The target is a putative signal transducing protein from Gillisia.

Target sequence: MNFITVFSTPNSFQIAIIRNLFDMEGIAYRIFDDVMNSAAGIAGLGNHGVRVQVSEDDYIKARYIIDKAEF

Starting nanobody, numbered sequentially along the chain: EVQLVESGGGLVQPGGSLRLSCAASGRYSSLIAMGWFRQAPGKGRELVASISLSTGRTYYPDSVEGRFTISRDNAKRMVYLQMNSLRAEDTAVYYCAADAPYSYGYGYAYWGQGTQVTVSS

All structures and binding outcomes here are computer predictions, not measurements.

## Step 1: S50->R + S103->R

Can the S50->R + S103->R variant out-bind the starting design, our first baseline?

Result: No, it is predicted to fall far short. Binder S50 in CDR2 rests against target I60, while S103 in CDR3 only grazes target R63. With both arginines, the binder cannot be placed reliably. Crowding at I60 or repulsion from R63 could be responsible, but neither edit is isolated.

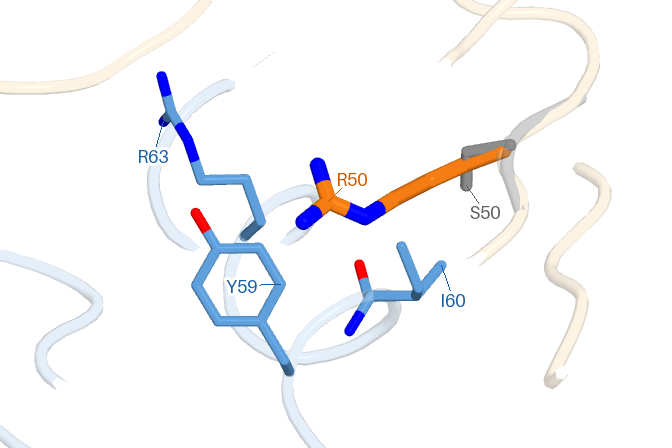
S50->R laid onto the earlier pose, with the old side chain gray, the new one orange, and target Y59, I60 and R63 blue. Here and below, any dashes link polar atoms that lie close in one sampled model; the text follows the consensus of the predictions, so the two can differ.

## Step 2: A33->W + S54->N

Would A33->W + S54->N count as an affinity-maturing change?

Result: No, it sharply erodes predicted affinity. Binder A33 in CDR1 lightly touches target Y59 and I60, and S54 in CDR2 brushes target E56. The variant has no dependable pose. Tryptophan may be too large for the alanine's space, though the asparagine could also contribute.

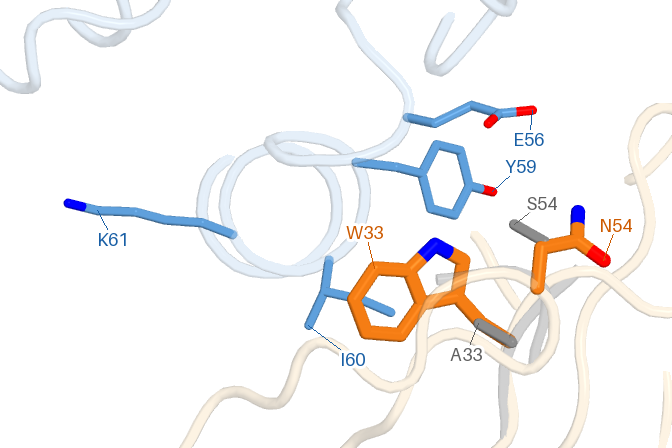
A33->W + S54->N laid onto the earlier pose, with target E56, Y59, I60 and K61.

## Step 3: G107->I

Does binding go down after G107->I?

Result: Yes, predicted binding goes down steeply. Binder G107 in CDR3 hydrogen-bonds through its backbone to target R63, and with isoleucine no convincing complex emerges. Glycine allows close approach and unusual backbone shapes, either of which this loop may need.

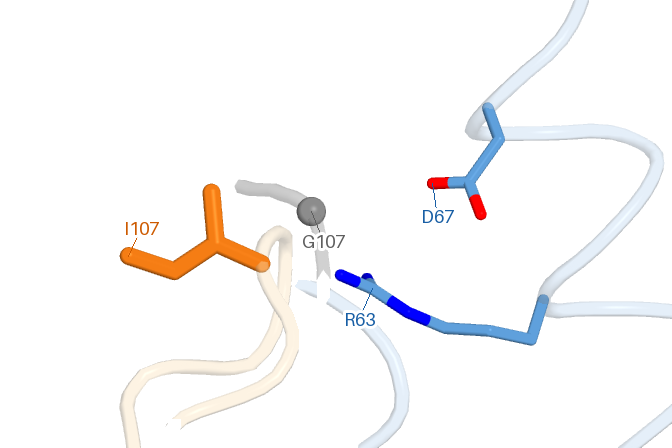
G107->I beside target R63 and D67.

## Step 4: T55->S + D99->E

What's the likely effect of T55->S + D99->E?

Result: Likely a large loss in computed binding. Binder T55 in CDR2 lies against target E56. D99 in CDR3 contacts target Y59 and R63, with a hydrogen bond to the first and a salt bridge to the second. The edits remove a methyl group and lengthen an acid, and the pose becomes uncertain, which suggests that exact shape matters at one or both sites.

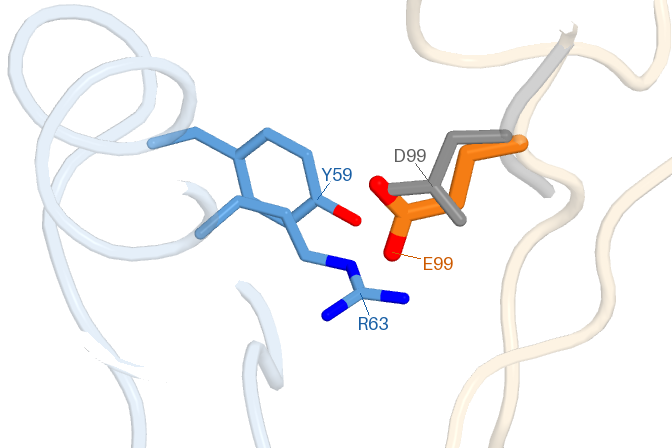
D99->E laid onto the earlier pose, with target Y59 and R63.

## Step 5: D99->E + Y104->N

How should D99->E + Y104->N rank against the baseline?

Result: Far below it in predicted binding. Binder D99 engages target Y59 and R63, and Y104 in CDR3 leans on target S8. The variant gives no trustworthy contacts to compare. D99->E is shared with step 4, hinting that glutamate reaches too far, but it is not tested alone.

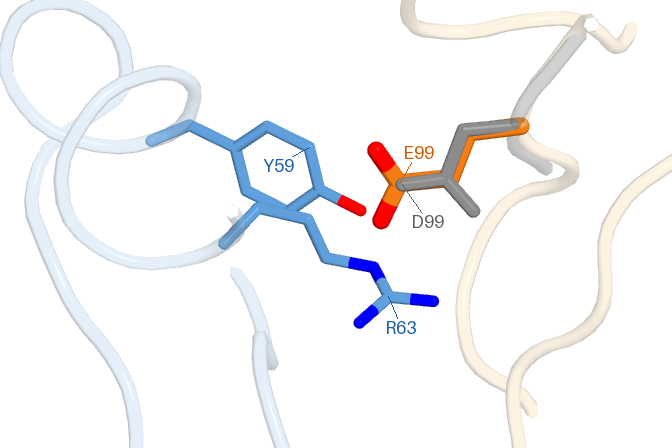
D99->E overlaid on the earlier pose, near target Y59 and R63.

## Step 6: S50->E

Is S50->E bad news for binding?

Result: Yes, the prediction is very bad news. The binder's small serine fits against target I60, whereas glutamate leaves the complex unresolved. Burying a longer, charged side chain beside a hydrophobic residue is probably costly, a reading that also fits the arginine in step 1.

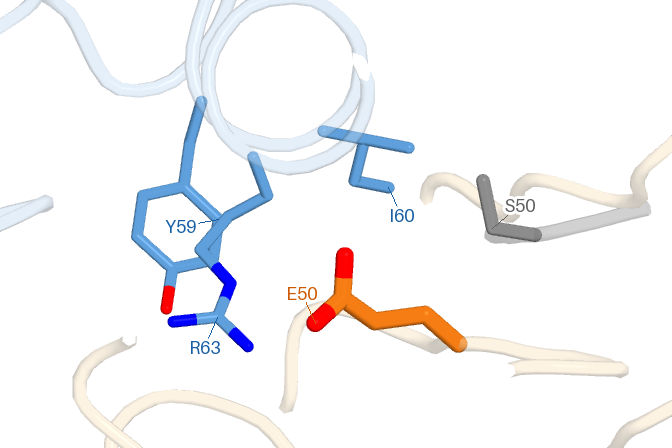
S50->E beside target Y59, I60 and R63.

## Step 7: T55->G

Can the T55->G variant out-bind the baseline?

Result: No, its modelled binding falls far short. Glycine removes the binder side chain that meets target E56, and no reliable pose remains. The branched threonine may both supply contact surface and restrain CDR2.

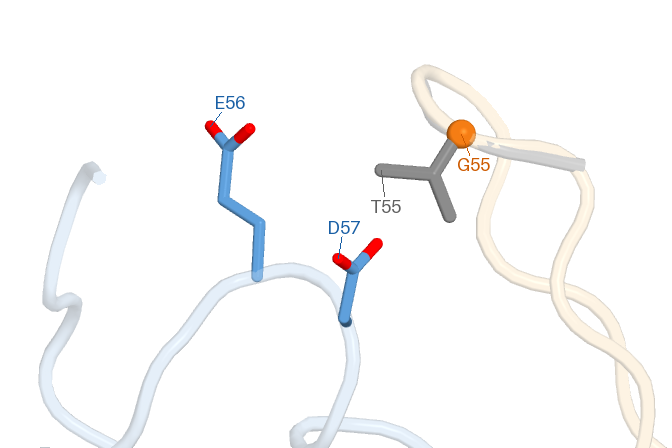
T55->G laid onto the earlier pose, with target E56 and D57.

## Step 8: R57->Y

Would R57->Y mature affinity?

Result: No, it severely erodes expected affinity. Binder R57 in CDR2 only skims target D57 and I60, and the tyrosine variant cannot be positioned with confidence. Such light contacts do not explain so large a loss, although a positive charge may be useful near the target's acidic E56 and D57.

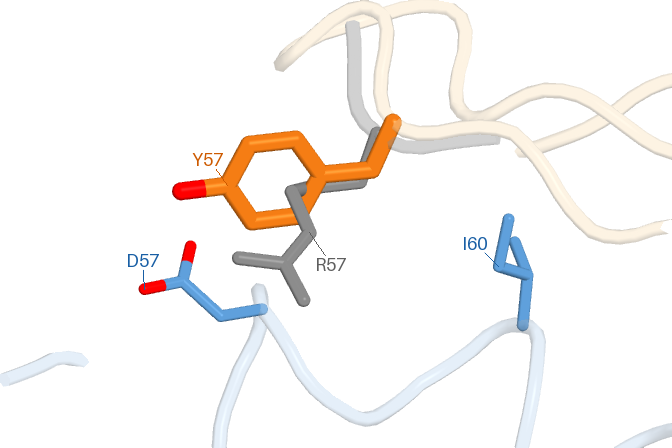
R57->Y beside target D57 and I60.

## Step 9: T55->I + P101->R

After T55->I + P101->R, does binding drop?

Result: No, predicted binding goes up instead, and both edits enter the baseline. Binder I55 keeps threonine's contact with target E56 and also reaches D57. Position 101 in CDR3 has no steady target contact before or after. Elsewhere, binder R57 gains a salt bridge to target D57, while binder D99 loses its bridge to target R63. The larger branched residue may seat CDR2 better on the helix, but an indirect effect of R101 remains possible.

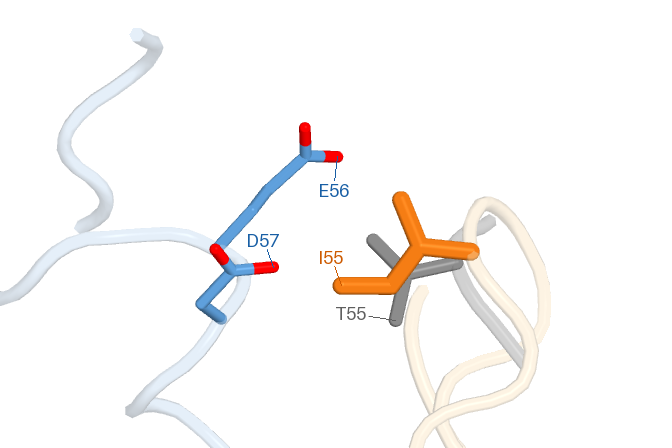
T55->I beside target E56 and D57.

## Step 10: Y59->L

What is Y59->L in the binder likely to do?

Result: It brings a predicted gain in binding and joins the baseline. Leucine at this CDR2 position meets the same target residues as tyrosine: I60, K61 and Y64. Binder R57 adds a hydrogen bond to the backbone of target D57. A smaller hydrophobic side chain may let CDR2 settle closer while still covering this face of the helix.

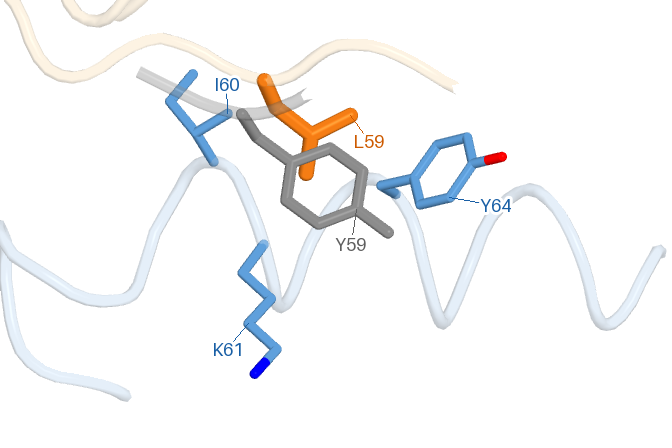
Binder Y59->L beside target I60, K61 and Y64.

## Step 11: L31->I + A109->S

Where does L31->I + A109->S rank against the baseline?

Result: Above it in computed binding, so both edits are carried forward. Neither binder position, 31 in CDR1 or 109 in CDR3, touches the target consistently before or after. However, binder Y106 gains packing against target T5 and V6, while the backbone of binder G105 loses its hydrogen bond to target R63. The benefit may come from reshaping CDR3, and cannot be assigned to either edit.

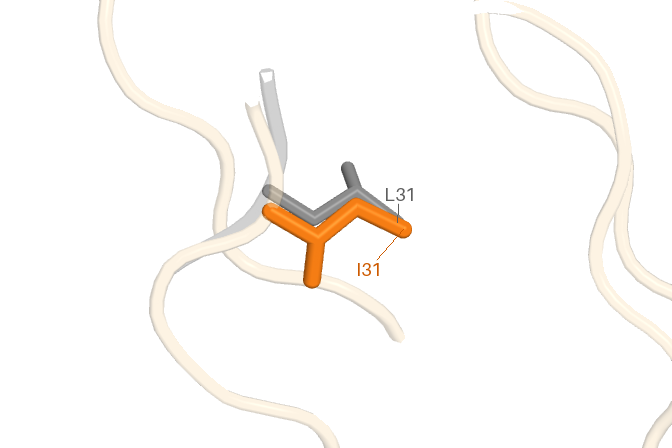
L31->I, with no target residue close enough to be drawn.

## Step 12: S52->V

Does S52->V spell bad news for binding?

Result: No, the prediction is neither good nor bad, and the baseline keeps serine. Binder S52 in CDR2 now only grazes target I60, and valine packs against it more fully. That hydrophobic pairing looks suitable, but the added contact brings no clear advantage.

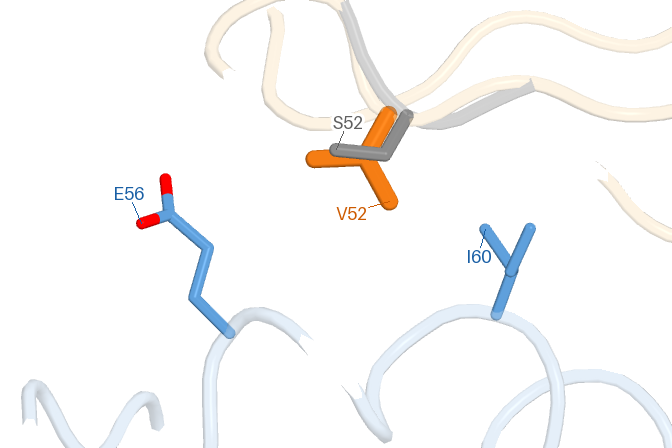
S52->V beside target E56 and I60.

## Step 13: I32->N + Y106->F

Can I32->N + Y106->F bind better than the baseline?

Result: No, it falls far short in the prediction. Binder I32 in CDR1 nestles against target I4 and Y59; asparagine keeps Y59 and hydrogen-bonds to it, but gives up I4. Binder Y106 lies along the target strand from T5 to S8, whereas phenylalanine meets F7, I66 and F71.

Binder Y104 gains packing and a backbone hydrogen bond with target S8, and binder G107 bonds to target D67, but binder S54 loses its bond to target E56. The new bonds apparently do not make up for what is lost, and either edit could be the cause.

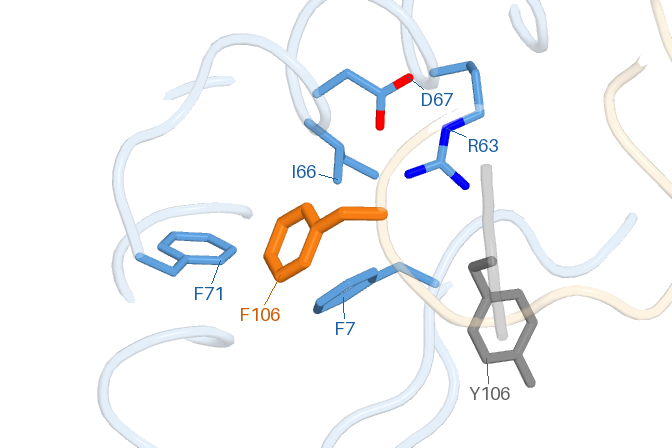
Y106->F with the old binder laid onto the new pose, near target F7, R63, I66, D67 and F71.

## Step 14: S50->V + Y106->N

Is S50->V + Y106->N an affinity-maturing change?

Result: No, it greatly erodes modelled affinity. The pose shifts: where binder S50 brushes target I60, V50 sits against target F13, I17 and F71. Binder N106 keeps none of tyrosine's steady strand contacts, and binder I32 and Y108 lose their packing with target I4 and R63, respectively. Removing the ring may release the strand, or valine may favor another placement.

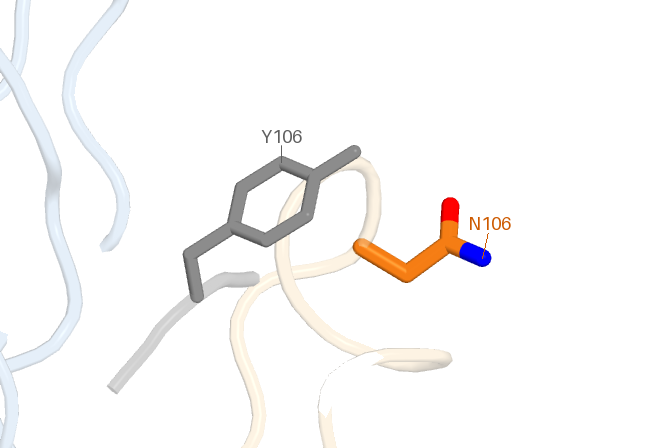
Y106->N with the old binder laid onto the new pose and no target residue near enough to draw.

## Step 15: I32->H

Does binding fall after I32->H?

Result: Yes, it is predicted to fall a long way. Binder I32 spans target I4 on the strand and Y59 on the helix, and histidine yields no credible pose. Together with step 13, this suggests that the spot suits an aliphatic side chain better than a polar one.

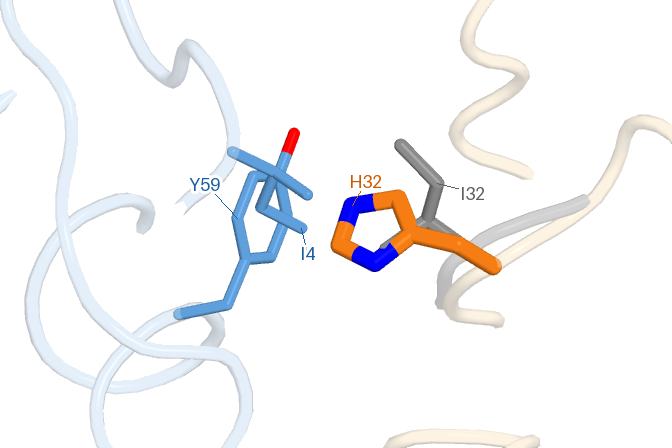
I32->H laid onto the earlier pose, with target I4 and Y59.

## Step 16: G107->A

What effect should we expect from G107->A?

Result: A large loss in predicted binding. Binder G107 now just touches target R63, and alanine lightly meets R63 and D67. Its neighbors change more: binder Y106 loses target T5 and V6, and binder Y108 loses target R63. Even a methyl group seems enough to disturb CDR3, in keeping with step 3.

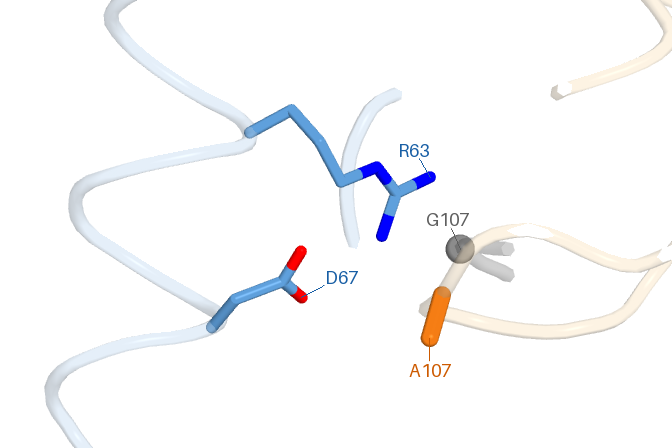
G107->A beside target R63 and D67.

## Step 17: A33->I + L59->Y

How does A33->I + L59->Y compare with the baseline?

Result: It ranks far below in expected binding. Binder A33 grazes target Y59 and I60, and binder L59 covers target I60, K61 and Y64. The variant's placement is unclear. It reverses the favorable edit of step 10, but earlier baselines hold a pose with that tyrosine, so bulk at position 33 is also suspect, as in step 2.

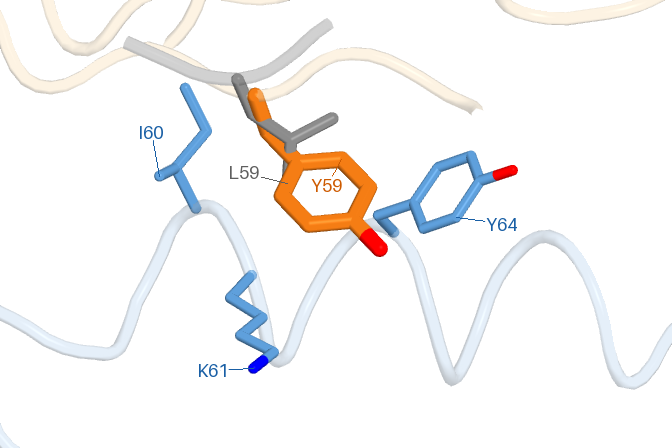
L59->Y beside target I60, K61 and Y64.

## Step 18: S52->I + G107->Y

Would S52->I + G107->Y be bad news for binding?

Result: Yes, very bad news for predicted binding. Binder S52 and G107 make only glancing contact with target I60 and R63, respectively. I52 presses against target E56, D57 and I60, and Y107 against target R63, Y64 and D67. Binder D99 regains its salt bridge to target R63, binder Y104 meets target T5, and the backbone of binder Y106 bonds to R63.

Yet Y106 loses target T5, V6 and F7. As in step 16, replacing glycine may pull it off the strand, though I52 could share the blame.

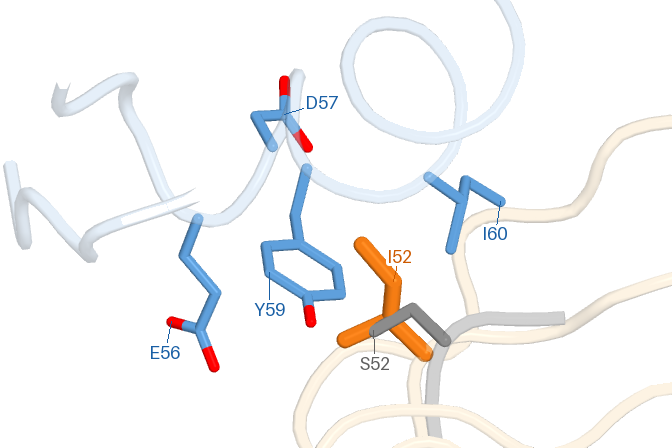
S52->I beside target E56, D57, Y59 and I60.

## The resulting design

The best design is the baseline from step 11, carrying L31->I + T55->I + Y59->L + P101->R + A109->S. Its predicted binding is far better than the starting design's, and its interface is modelled with moderate confidence.

Final sequence: EVQLVESGGGLVQPGGSLRLSCAASGRYSSIIAMGWFRQAPGKGRELVASISLSIGRTLYPDSVEGRFTISRDNAKRMVYLQMNSLRAEDTAVYYCAADARYSYGYGYSYWGQGTQVTVSS

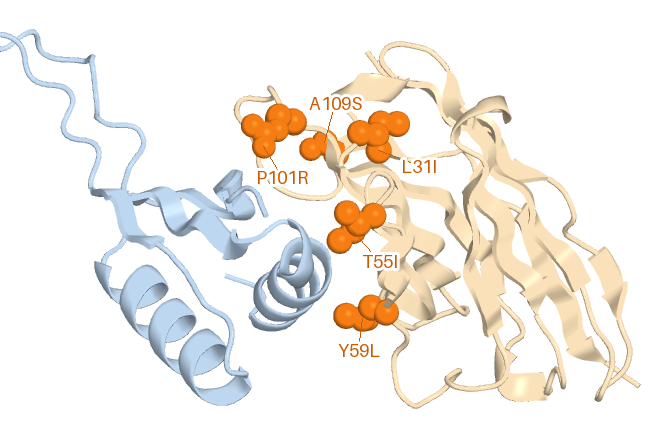
The whole final complex, with the target pale blue, the binder pale orange and side chains that differ from the start as orange spheres.

## What does this target want from a binder?

The predictions favor a binder that holds both the target's helix and its strand. On the helix, they favor leucine at binder position 59 against target I60, K61 and Y64, with framework L47 also meeting Y64. The target's acidic E56 and D57 suit a hydrogen bond from binder S54, a branched side chain such as isoleucine at 55, and arginine at 57. Binder D99 hydrogen-bonds to target Y59, while its salt bridge to target R63 appears dispensable.

Toward the strand, they favor aliphatic binder I32 between target I4 and Y59, and binder Y106 along target T5 to S8. Glycine at binder position 107 seems to permit that fit, along with binder Y108 against target R63.

They disfavor charge at binder position 50, polar residues at 32, glycine at 55, tyrosine at 57 and every replacement tried at 107. Bulk at 33 and a longer acid at 99 also look unfavorable, though only paired edits support this. Extra contacts do not appear to pay when they cost Y106 its place on the strand.